# Nanobody design review: a Veillonella L7Ae-family protein

The target was a Veillonella protein of the ribosomal L7Ae/L30e/S12e/Gadd45 family, possibly just one domain of it.

Target sequence: MNEDKILNLLGLAQRAGKVISGDFIVEKAIKRKEPKLVLLAGDCAANNEKKYTQLAETHQIPFHSIANKEALGTAIGKEVRVVVAVLDDGFAKAILKEIDR

Starting nanobody: QVQLQESGGGLVQAGGSLRLSCAASGTTSSIYLMGWYRQAPGKERELVAGIAGSGITFYADSVKSRFTISRDNAKNTVYLQMNSLKPEDTAVYYCAARVVVLFNKKYWGQGTQVTVSS

Folding the sequences together gives this model.
């Protein structure tokens, strides 16, 4: 797994308008089955981990823990972010490939 | 706990085809990503192809257009159709699965040998 490449792809996806972020916003989107991939910060609190694990399983959305809150926020030009979601199949495909590389 | 069983490996002439299967059992409801990896003698294990529960697929550049990954959700089984096989495709092929419950954890099969002769 190459985290720097994944974070760069996430930044490209954000500039293309294909990323949403933030606990409340991403939770709502998952319930509508809108995300193609959900990324959770590796240093998130245990309750966040449990919440998003259950949401991803319930709604069968690809889900992976990566990096940290500061790195996720920086990658998309924002403040600290616990969770981000990719809405586009093309970007999700590229990121999933790098996760499993 | 997830168990993976590969099948379909064997010896084939260059230009030929093989179809690999990987059946998942155990706590399979949480599998969100399955894939195929291969390891040739003296080389590191490398990604070949993957498929997400959503149907998203991806491929290593070396096998793109020749290999196709597919999934039968009812059987918890993934397939790798390998066409136009080359001697450099010779390797042990491993099935892998990622589950939602255990972040970043992969479960691996035992592997199946694919040998492509000239």
């Amino acid at each position: 797994m190459n985290e720097d490449k994944i974070l760069n792809l996430l930044g490209l996806a954000q500039r293309a308008g294909k990323v949403i972020s933030g606990d409340f916003i991403v939770e709502k989107a998952i319930k509508r089955k809108e995300p193609k991939l959900v990324l959770l910060a590796g240093d998130c609190a245990a309750n966040n981990e449990k919440k998003y694990t259950q949401l991803a399983e319930t709604h069968q959305i690809p889900f992976h823990s990566i990096a940290n809150k500061e790195a996720l926020g920086t990658a998309i030009g924002k403040e600290v972010r616990v969770v981000v979601a990719v809405l586009d199949d093309g970007f999700a495909k590229a990121i999933l490939k790098e996760i499993d590389r | 706990q997830v168990q993976l069983q590969e099948s379909g490996g064997g010896l084939v002439q260059a230009g030929g085809s093989l179809r690999l299967s990987c059946a998942a059992s155990g706590t399979t409801s949480s599998i969100y990503l399955m894939g195929w990896y291969r390891q040739a003698p003296g080389k590191e294990r490398e990604l070949v192809a993957g498929i997400a529960g959503s149907g998203i697929t991806f491929y290593a550049d070396s096998v793109k257009s020749r290999f196709t990954i597919s999934r039968d959700n009812a059987k918890n089984t993934v397939y790798l159709q390998m066409n136009s096989l080359k001697p450099e495709d010779t390797a042990v092929y491993y099935c892998a699965a990622r589950v939602v419950v255990l972040f970043n954890k992969k479960y691996w099969g035992q592997g199946t040998q694919v040998t492509v002769s000239s």

The site spanned two helical stretches of the target, T53 to E57 and D89 to D100, along with the loop Q60 to P62 and the strand residues K36 and F63 to S65. Both chains are numbered sequentially, without an antibody numbering scheme. All structures and outcomes here came from computation, not experiment.

## Round 1: A52Q

The binder's A52, in CDR2, only grazed the target's P62 and L96. Where A52Q was made, predicted affinity slipped. No reliable pose emerged, perhaps because glutamine needed more room than the position offered. The starting nanobody remained the working design.

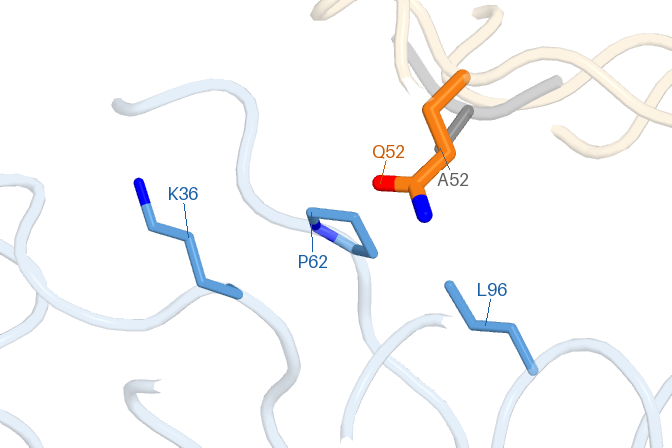
A52Q beside target K36, P62 and L96, with the old side chain gray, the new one orange and the target's residues blue. In every panel, a dashed line is a polar contact in that particular model; the discussion ignores those that don't recur across predictions.

## Round 2: F58Q

The binder's F58, also in CDR2, lay against the target's helical K93, L96 and K97. The F58Q form was predicted to grip less tightly and was dropped. Its placement was uncertain. Leucine and the hydrocarbon stems of lysines probably suited an aromatic ring better than a polar amide.

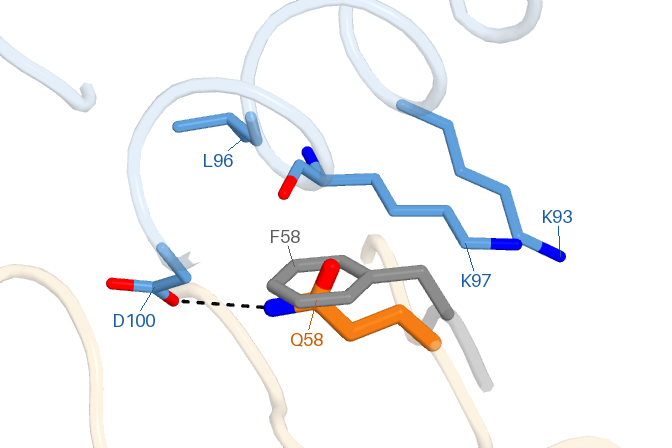
F58Q with target K93, L96, K97 and D100.

## Round 3: F58S+V101I

This pair replaced the same ring and the binder's V101, in CDR3, which brushed target T53 and E57. After F58S+V101I, the binder was expected to bind more loosely, and neither change was kept. No dependable pose was found. Losing the ring was a plausible cause, though the two effects could not be separated.

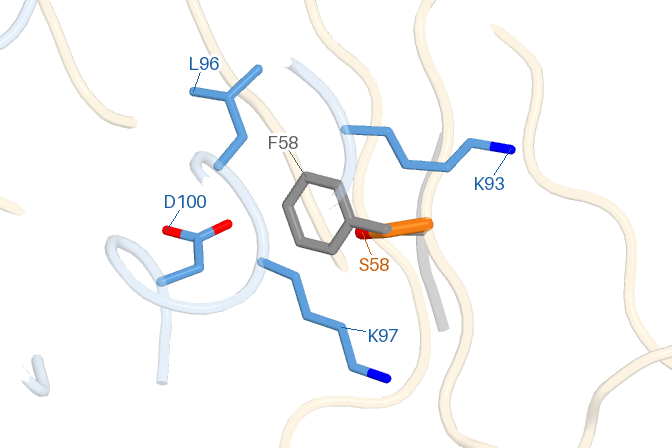
F58S with target K93, L96, K97 and D100.

## Round 4: A52T+L102G

Binder A52 lightly touched target P62 and L96, while L102 in CDR3 had no lasting target contact. Swapping in A52T+L102G left an about equally good predicted binder, so the working design stood.

T52 packed against target P62, and G102 stayed out of contact. Binder F58 lost target K93, and binder N104 lost its hydrogen bond to target H64. Gains and losses may have cancelled.

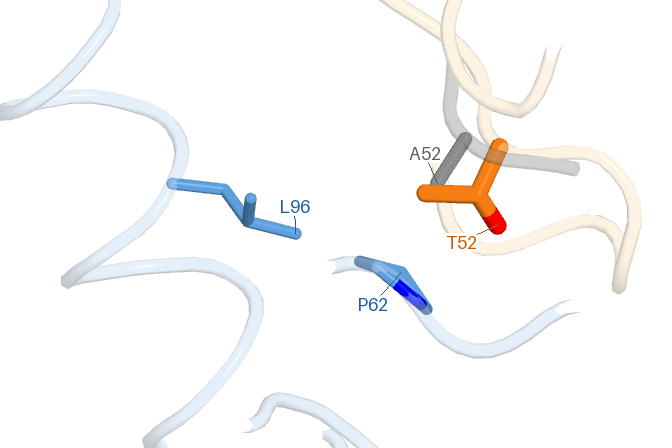
A52T with target P62 and L96.

## Round 5: V101T

Binder V101 sat at the fringe of target T53 and E57. V101T rendered the binder stickier in the model and entered the working design.

Threonine touched those residues just as faintly. Elsewhere, binder S30 gained a hydrogen bond to target Q60, and binder R98 stopped packing against target D100. A hydroxyl may have suited this polar edge better than a methyl, but the local contacts did not explain the gain.

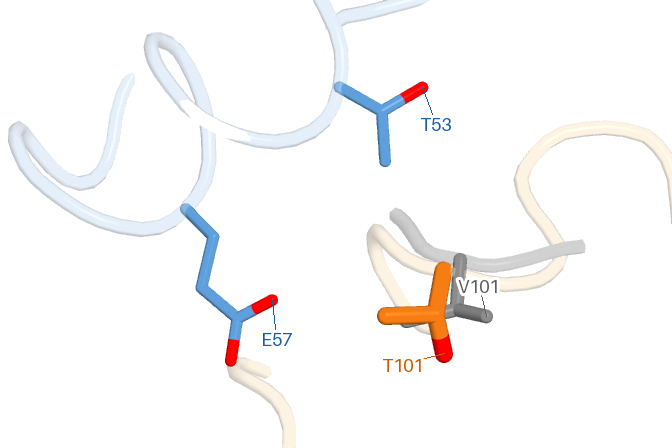
V101T with target T53 and E57.

## Round 6: F58L

Binder F58 now rested on target L96 and K97. When F58L was introduced, the predicted complex was weaker, and phenylalanine stayed. The variant could not be placed with confidence. Since leucine is also hydrophobic, the ring's size or flat shape probably mattered too.

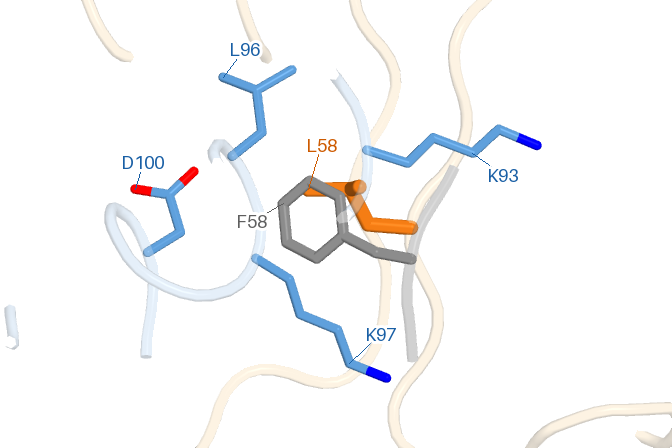
F58L with target K93, L96, K97 and D100.

## Round 7: S29A+Y32E

In CDR1, binder S29 hydrogen-bonded to target E57. Binder Y32 packed against target P62 and F63 and hydrogen-bonded to H64 and the F63 backbone. Where S29A+Y32E was made, computed affinity fell, and the pair was discarded.

The binder took a different pose, with A29 making no stable contact and E32 barely reaching target H64. Losing tyrosine's combined packing and hydrogen bonding seemed the likelier cause, but neither change was tested alone.

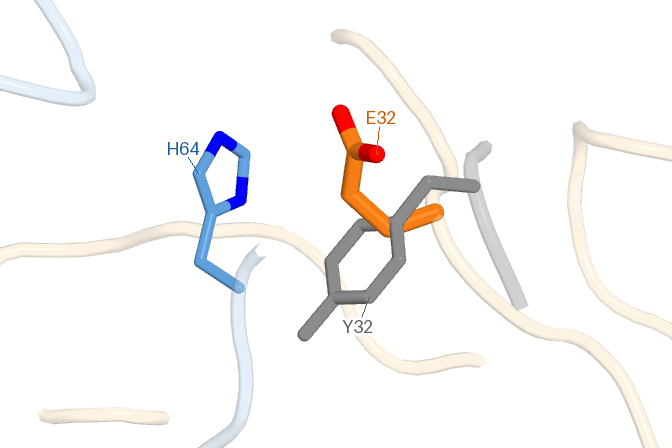
Y32E near target H64, with the old binder laid onto the new pose.

## Round 8: G53F

Binder G53, in CDR2, had no persistent target contact. The G53F form was predicted to grip more tightly and became the working design.

The ring packed against target Q60, I61 and P62, apparently covering loop surface that glycine had left unused. Binder S30 also gained backbone and side-chain hydrogen bonds to target E57, and binder I56 packed against target L96.

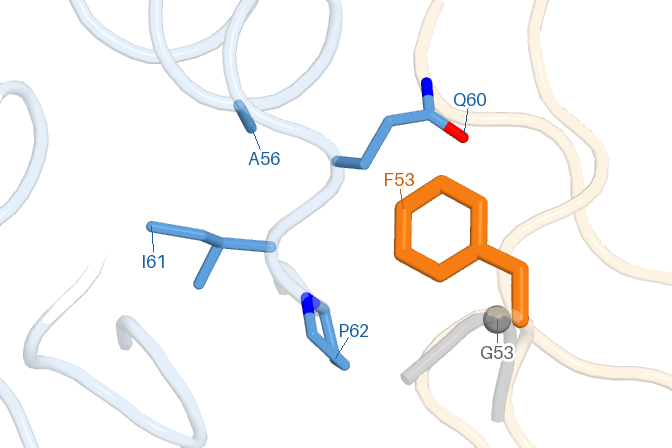
G53F with target A56, Q60, I61 and P62.

## Round 9: A52T

Binder A52 still only skimmed target P62 and L96. After A52T, the binder was expected to bind far more loosely, so alanine stayed.

No trustworthy pose emerged. Threonine had been tolerated in round 4, but alongside L102G and before T101 and F53 arrived. The bulky new neighbour at binder position 53 may have left less room for it.

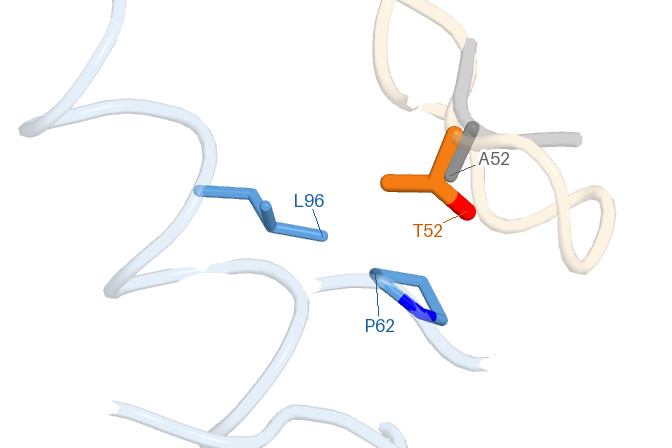
A52T near target P62 and L96, with the variant laid onto the earlier design's pose.

## Round 10: S54T+F58V

In CDR2, binder S54 packed against target P62, and binder F58 against target L96, K97 and D100. Swapping in S54T+F58V left a much weaker predicted binder, which was set aside. Its pose was unresolved. The result matched earlier losses of the ring, so it said little about T54 itself.

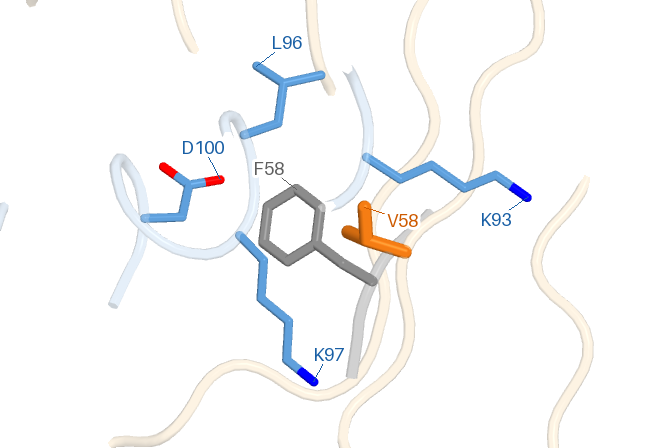
F58V with target K93, L96, K97 and D100.

## Round 11: F58S+R98Y

Binder F58 covered the same helical patch, while R98 in CDR3 packed against target H64 and formed a salt bridge with target D100. F58S+R98Y rendered the binder far less sticky in the model and was not kept. No convincing pose remained. Both a packing surface and a charge pair had been removed, and either could have been responsible.

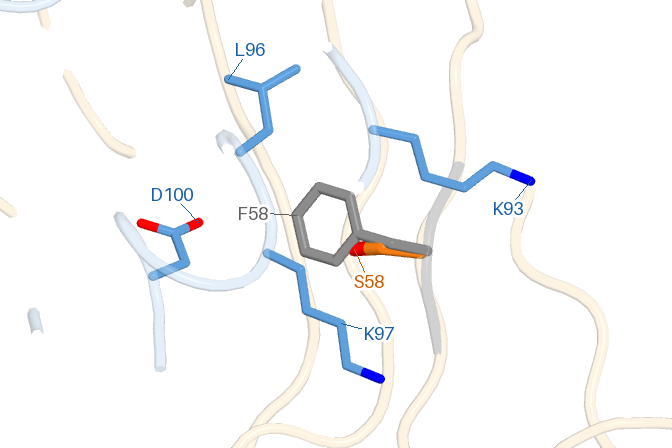
F58S near target K93, L96, K97 and D100, with the variant laid onto the earlier design's pose.

## Round 12: V100N

Binder V100, in CDR3, packed against target T53 and E57. When V100N was introduced, the predicted complex was weaker, and valine stayed.

Asparagine packed against target F63 instead, and binder N104 gained contacts with target H64 and the S65 backbone. However, binder S29 and S30 lost hydrogen bonds to target E57 and Q60 respectively, and binder F53 left target P62. A nonpolar side chain here probably helped seat the neighbouring loops.

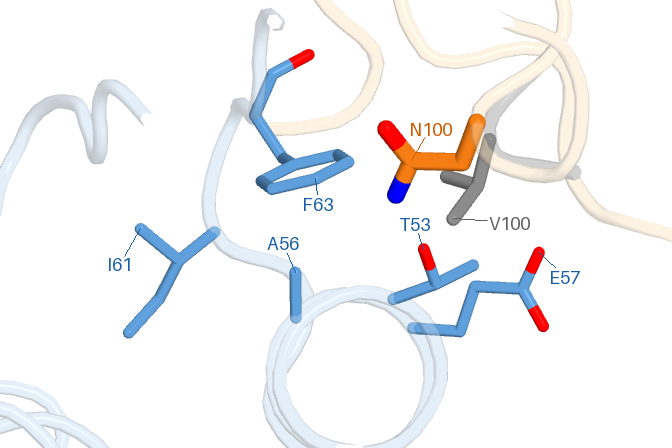
V100N with target T53, A56, E57, I61 and F63.

## Round 13: S29H

Binder S29 hydrogen-bonded to target E57. Where S29H was made, predicted affinity was roughly preserved, and the working design kept serine. Histidine retained the bond and added packing against E57, but binder S30 lost its side-chain bonds to target E57 and Q60. That looked like an even trade.

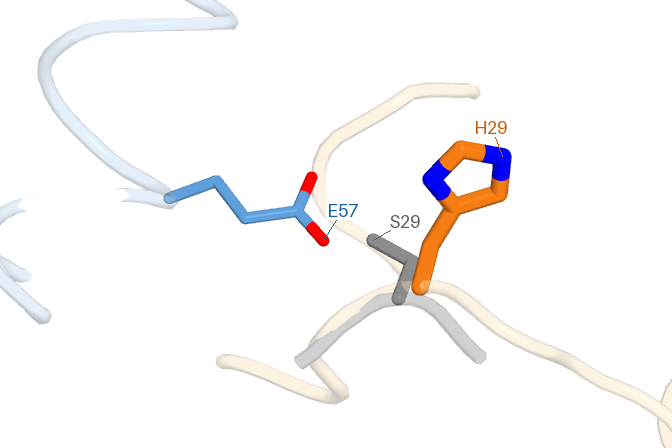
S29H with target E57.

## Round 14: I56S

Binder I56, in CDR2, packed against target K93 and L96. The I56S form was predicted to grip far less tightly and was dropped. It had no reliable pose. Serine was probably too small and polar to cover the nonpolar surface that I56 shared with F58.

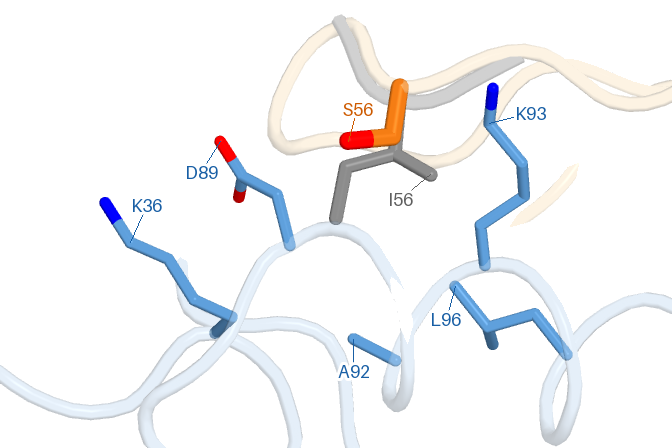
I56S near target K36, D89, A92, K93 and L96, with the variant laid onto the earlier design's pose.

## Round 15: S54N

Binder S54 rested against target P62. After S54N, the binder was expected to bind far more tightly, and the change was carried forward.

Asparagine kept the proline contact and added a hydrogen bond to the backbone of target K36, while binder F103 gained packing against target H64. The amide apparently reached a partner that the shorter serine could not.

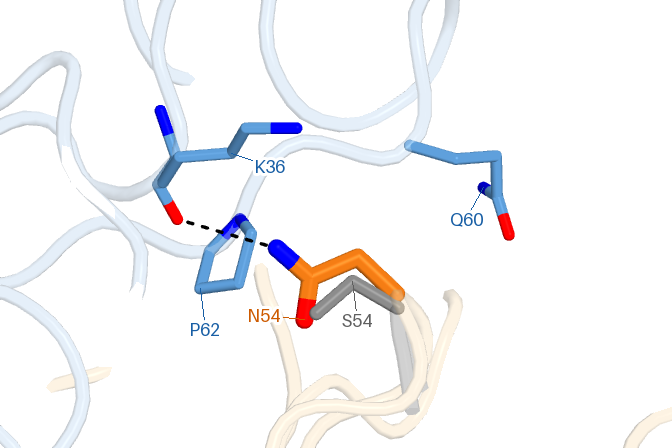
S54N with target K36, Q60 and P62.

## Round 16: N54E

Binder N54 held both target P62 and the K36 backbone. Swapping in N54E left a much weaker predicted binder, so asparagine stayed.

Glutamate lost both contacts and only brushed target Q60. Binder I56 and F103 also lost target L96 and E49 respectively. Longer, charged and unable to donate a side-chain hydrogen bond, glutamate probably could not reproduce asparagine's fit.

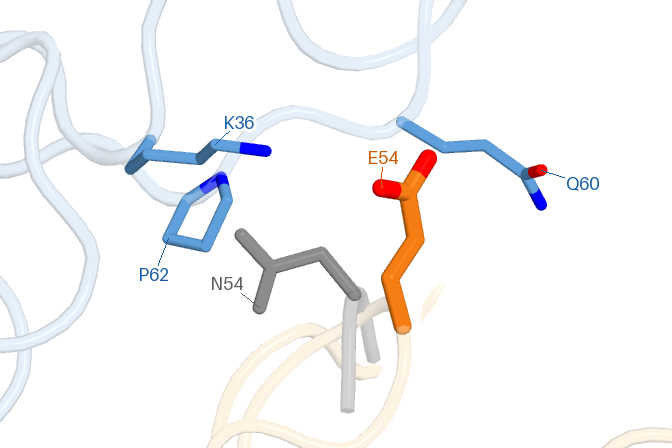
N54E with target K36, Q60 and P62.

## Round 17: Y32R+N54G

Binder Y32 engaged target P62, F63 and H64, and binder N54 engaged target P62 and the K36 backbone. Y32R+N54G rendered the binder far less sticky in the model and was discarded. No pose could be assigned confidently. Both holds around the proline were probably lost, though their shares were unknown.

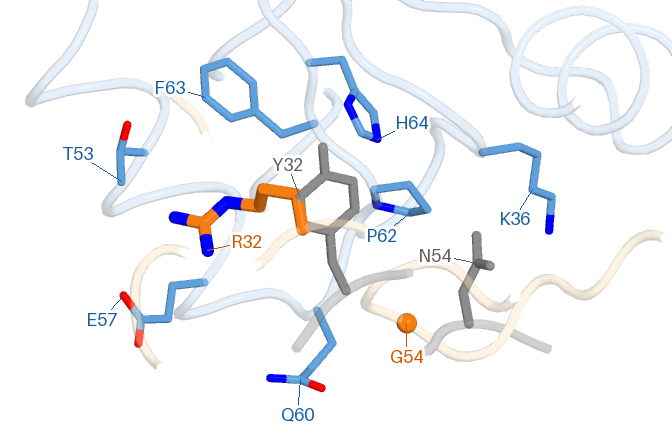
Y32R+N54G with target K36, T53, E57, Q60, P62, F63 and H64.

## Round 18: F53N+V100I

Binder F53 packed against target Q60, I61 and P62, and binder V100 against target T53 and E57. When F53N+V100I was introduced, the predicted complex was tighter, and both changes were kept.

N53 retained only target P62, while I100 added target A56 to valine's contacts. Binder Y37 gained a hydrogen bond to target D100. Binder R98 gained packing and a backbone hydrogen bond with target I99, and binder F103 lost target E49. Isoleucine may have filled the helical surface better, but neither change could be credited alone.

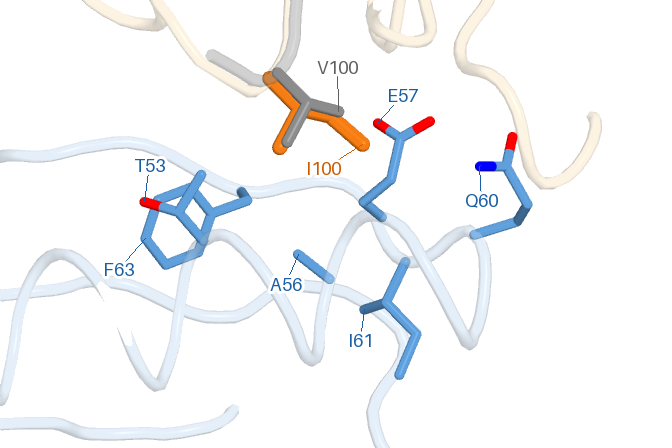
V100I with target T53, A56, E57, Q60, I61 and F63.

## The resulting design

The best design came from round 18 and carried G53N+S54N+V100I+V101T. It had a confidently modelled interface and was predicted to bind far better than the start.

Final sequence: QVQLQESGGGLVQAGGSLRLSCAASGTTSSIYLMGWYRQAPGKERELVAGIANNGITFYADSVKSRFTISRDNAKNTVYLQMNSLKPEDTAVYYCAARVITLFNKKYWGQGTQVTVSS

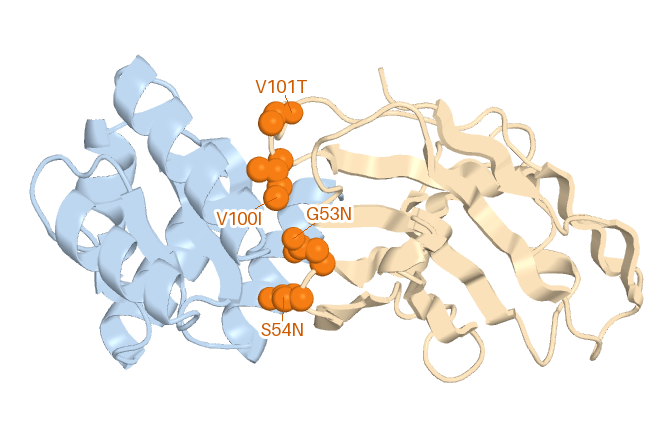
The whole final complex, with the target pale blue, the binder pale orange and the side chains that differ from the start as orange spheres.

## What the predictions favored

On the target's K93, L96 and K97 patch, the predictions favored large nonpolar side chains: isoleucine at binder position 56 and phenylalanine at 58. Around target P62, they favored binder Y32, which also bonded to F63 and H64, and binder N54, which reached the K36 backbone. Binder position 53 accepted phenylalanine or, alongside I100, asparagine.

Against target T53, A56 and E57, they favored a branched hydrophobic residue at binder position 100, with threonine beside it at 101. In the final model, binder S30 bonded to target E57 and Q60, binder N104 to target H64, and binder Y37, R98 and K106 to target D100. None of those binder residues was changed alone, so their importance remained uncertain.

The predictions argued against enlarging binder A52, putting serine at 56, glutamate at 54 or asparagine at 100. Every variant that replaced binder Y32 or F58 was also predicted to bind worse, although Y32 was only changed in pairs.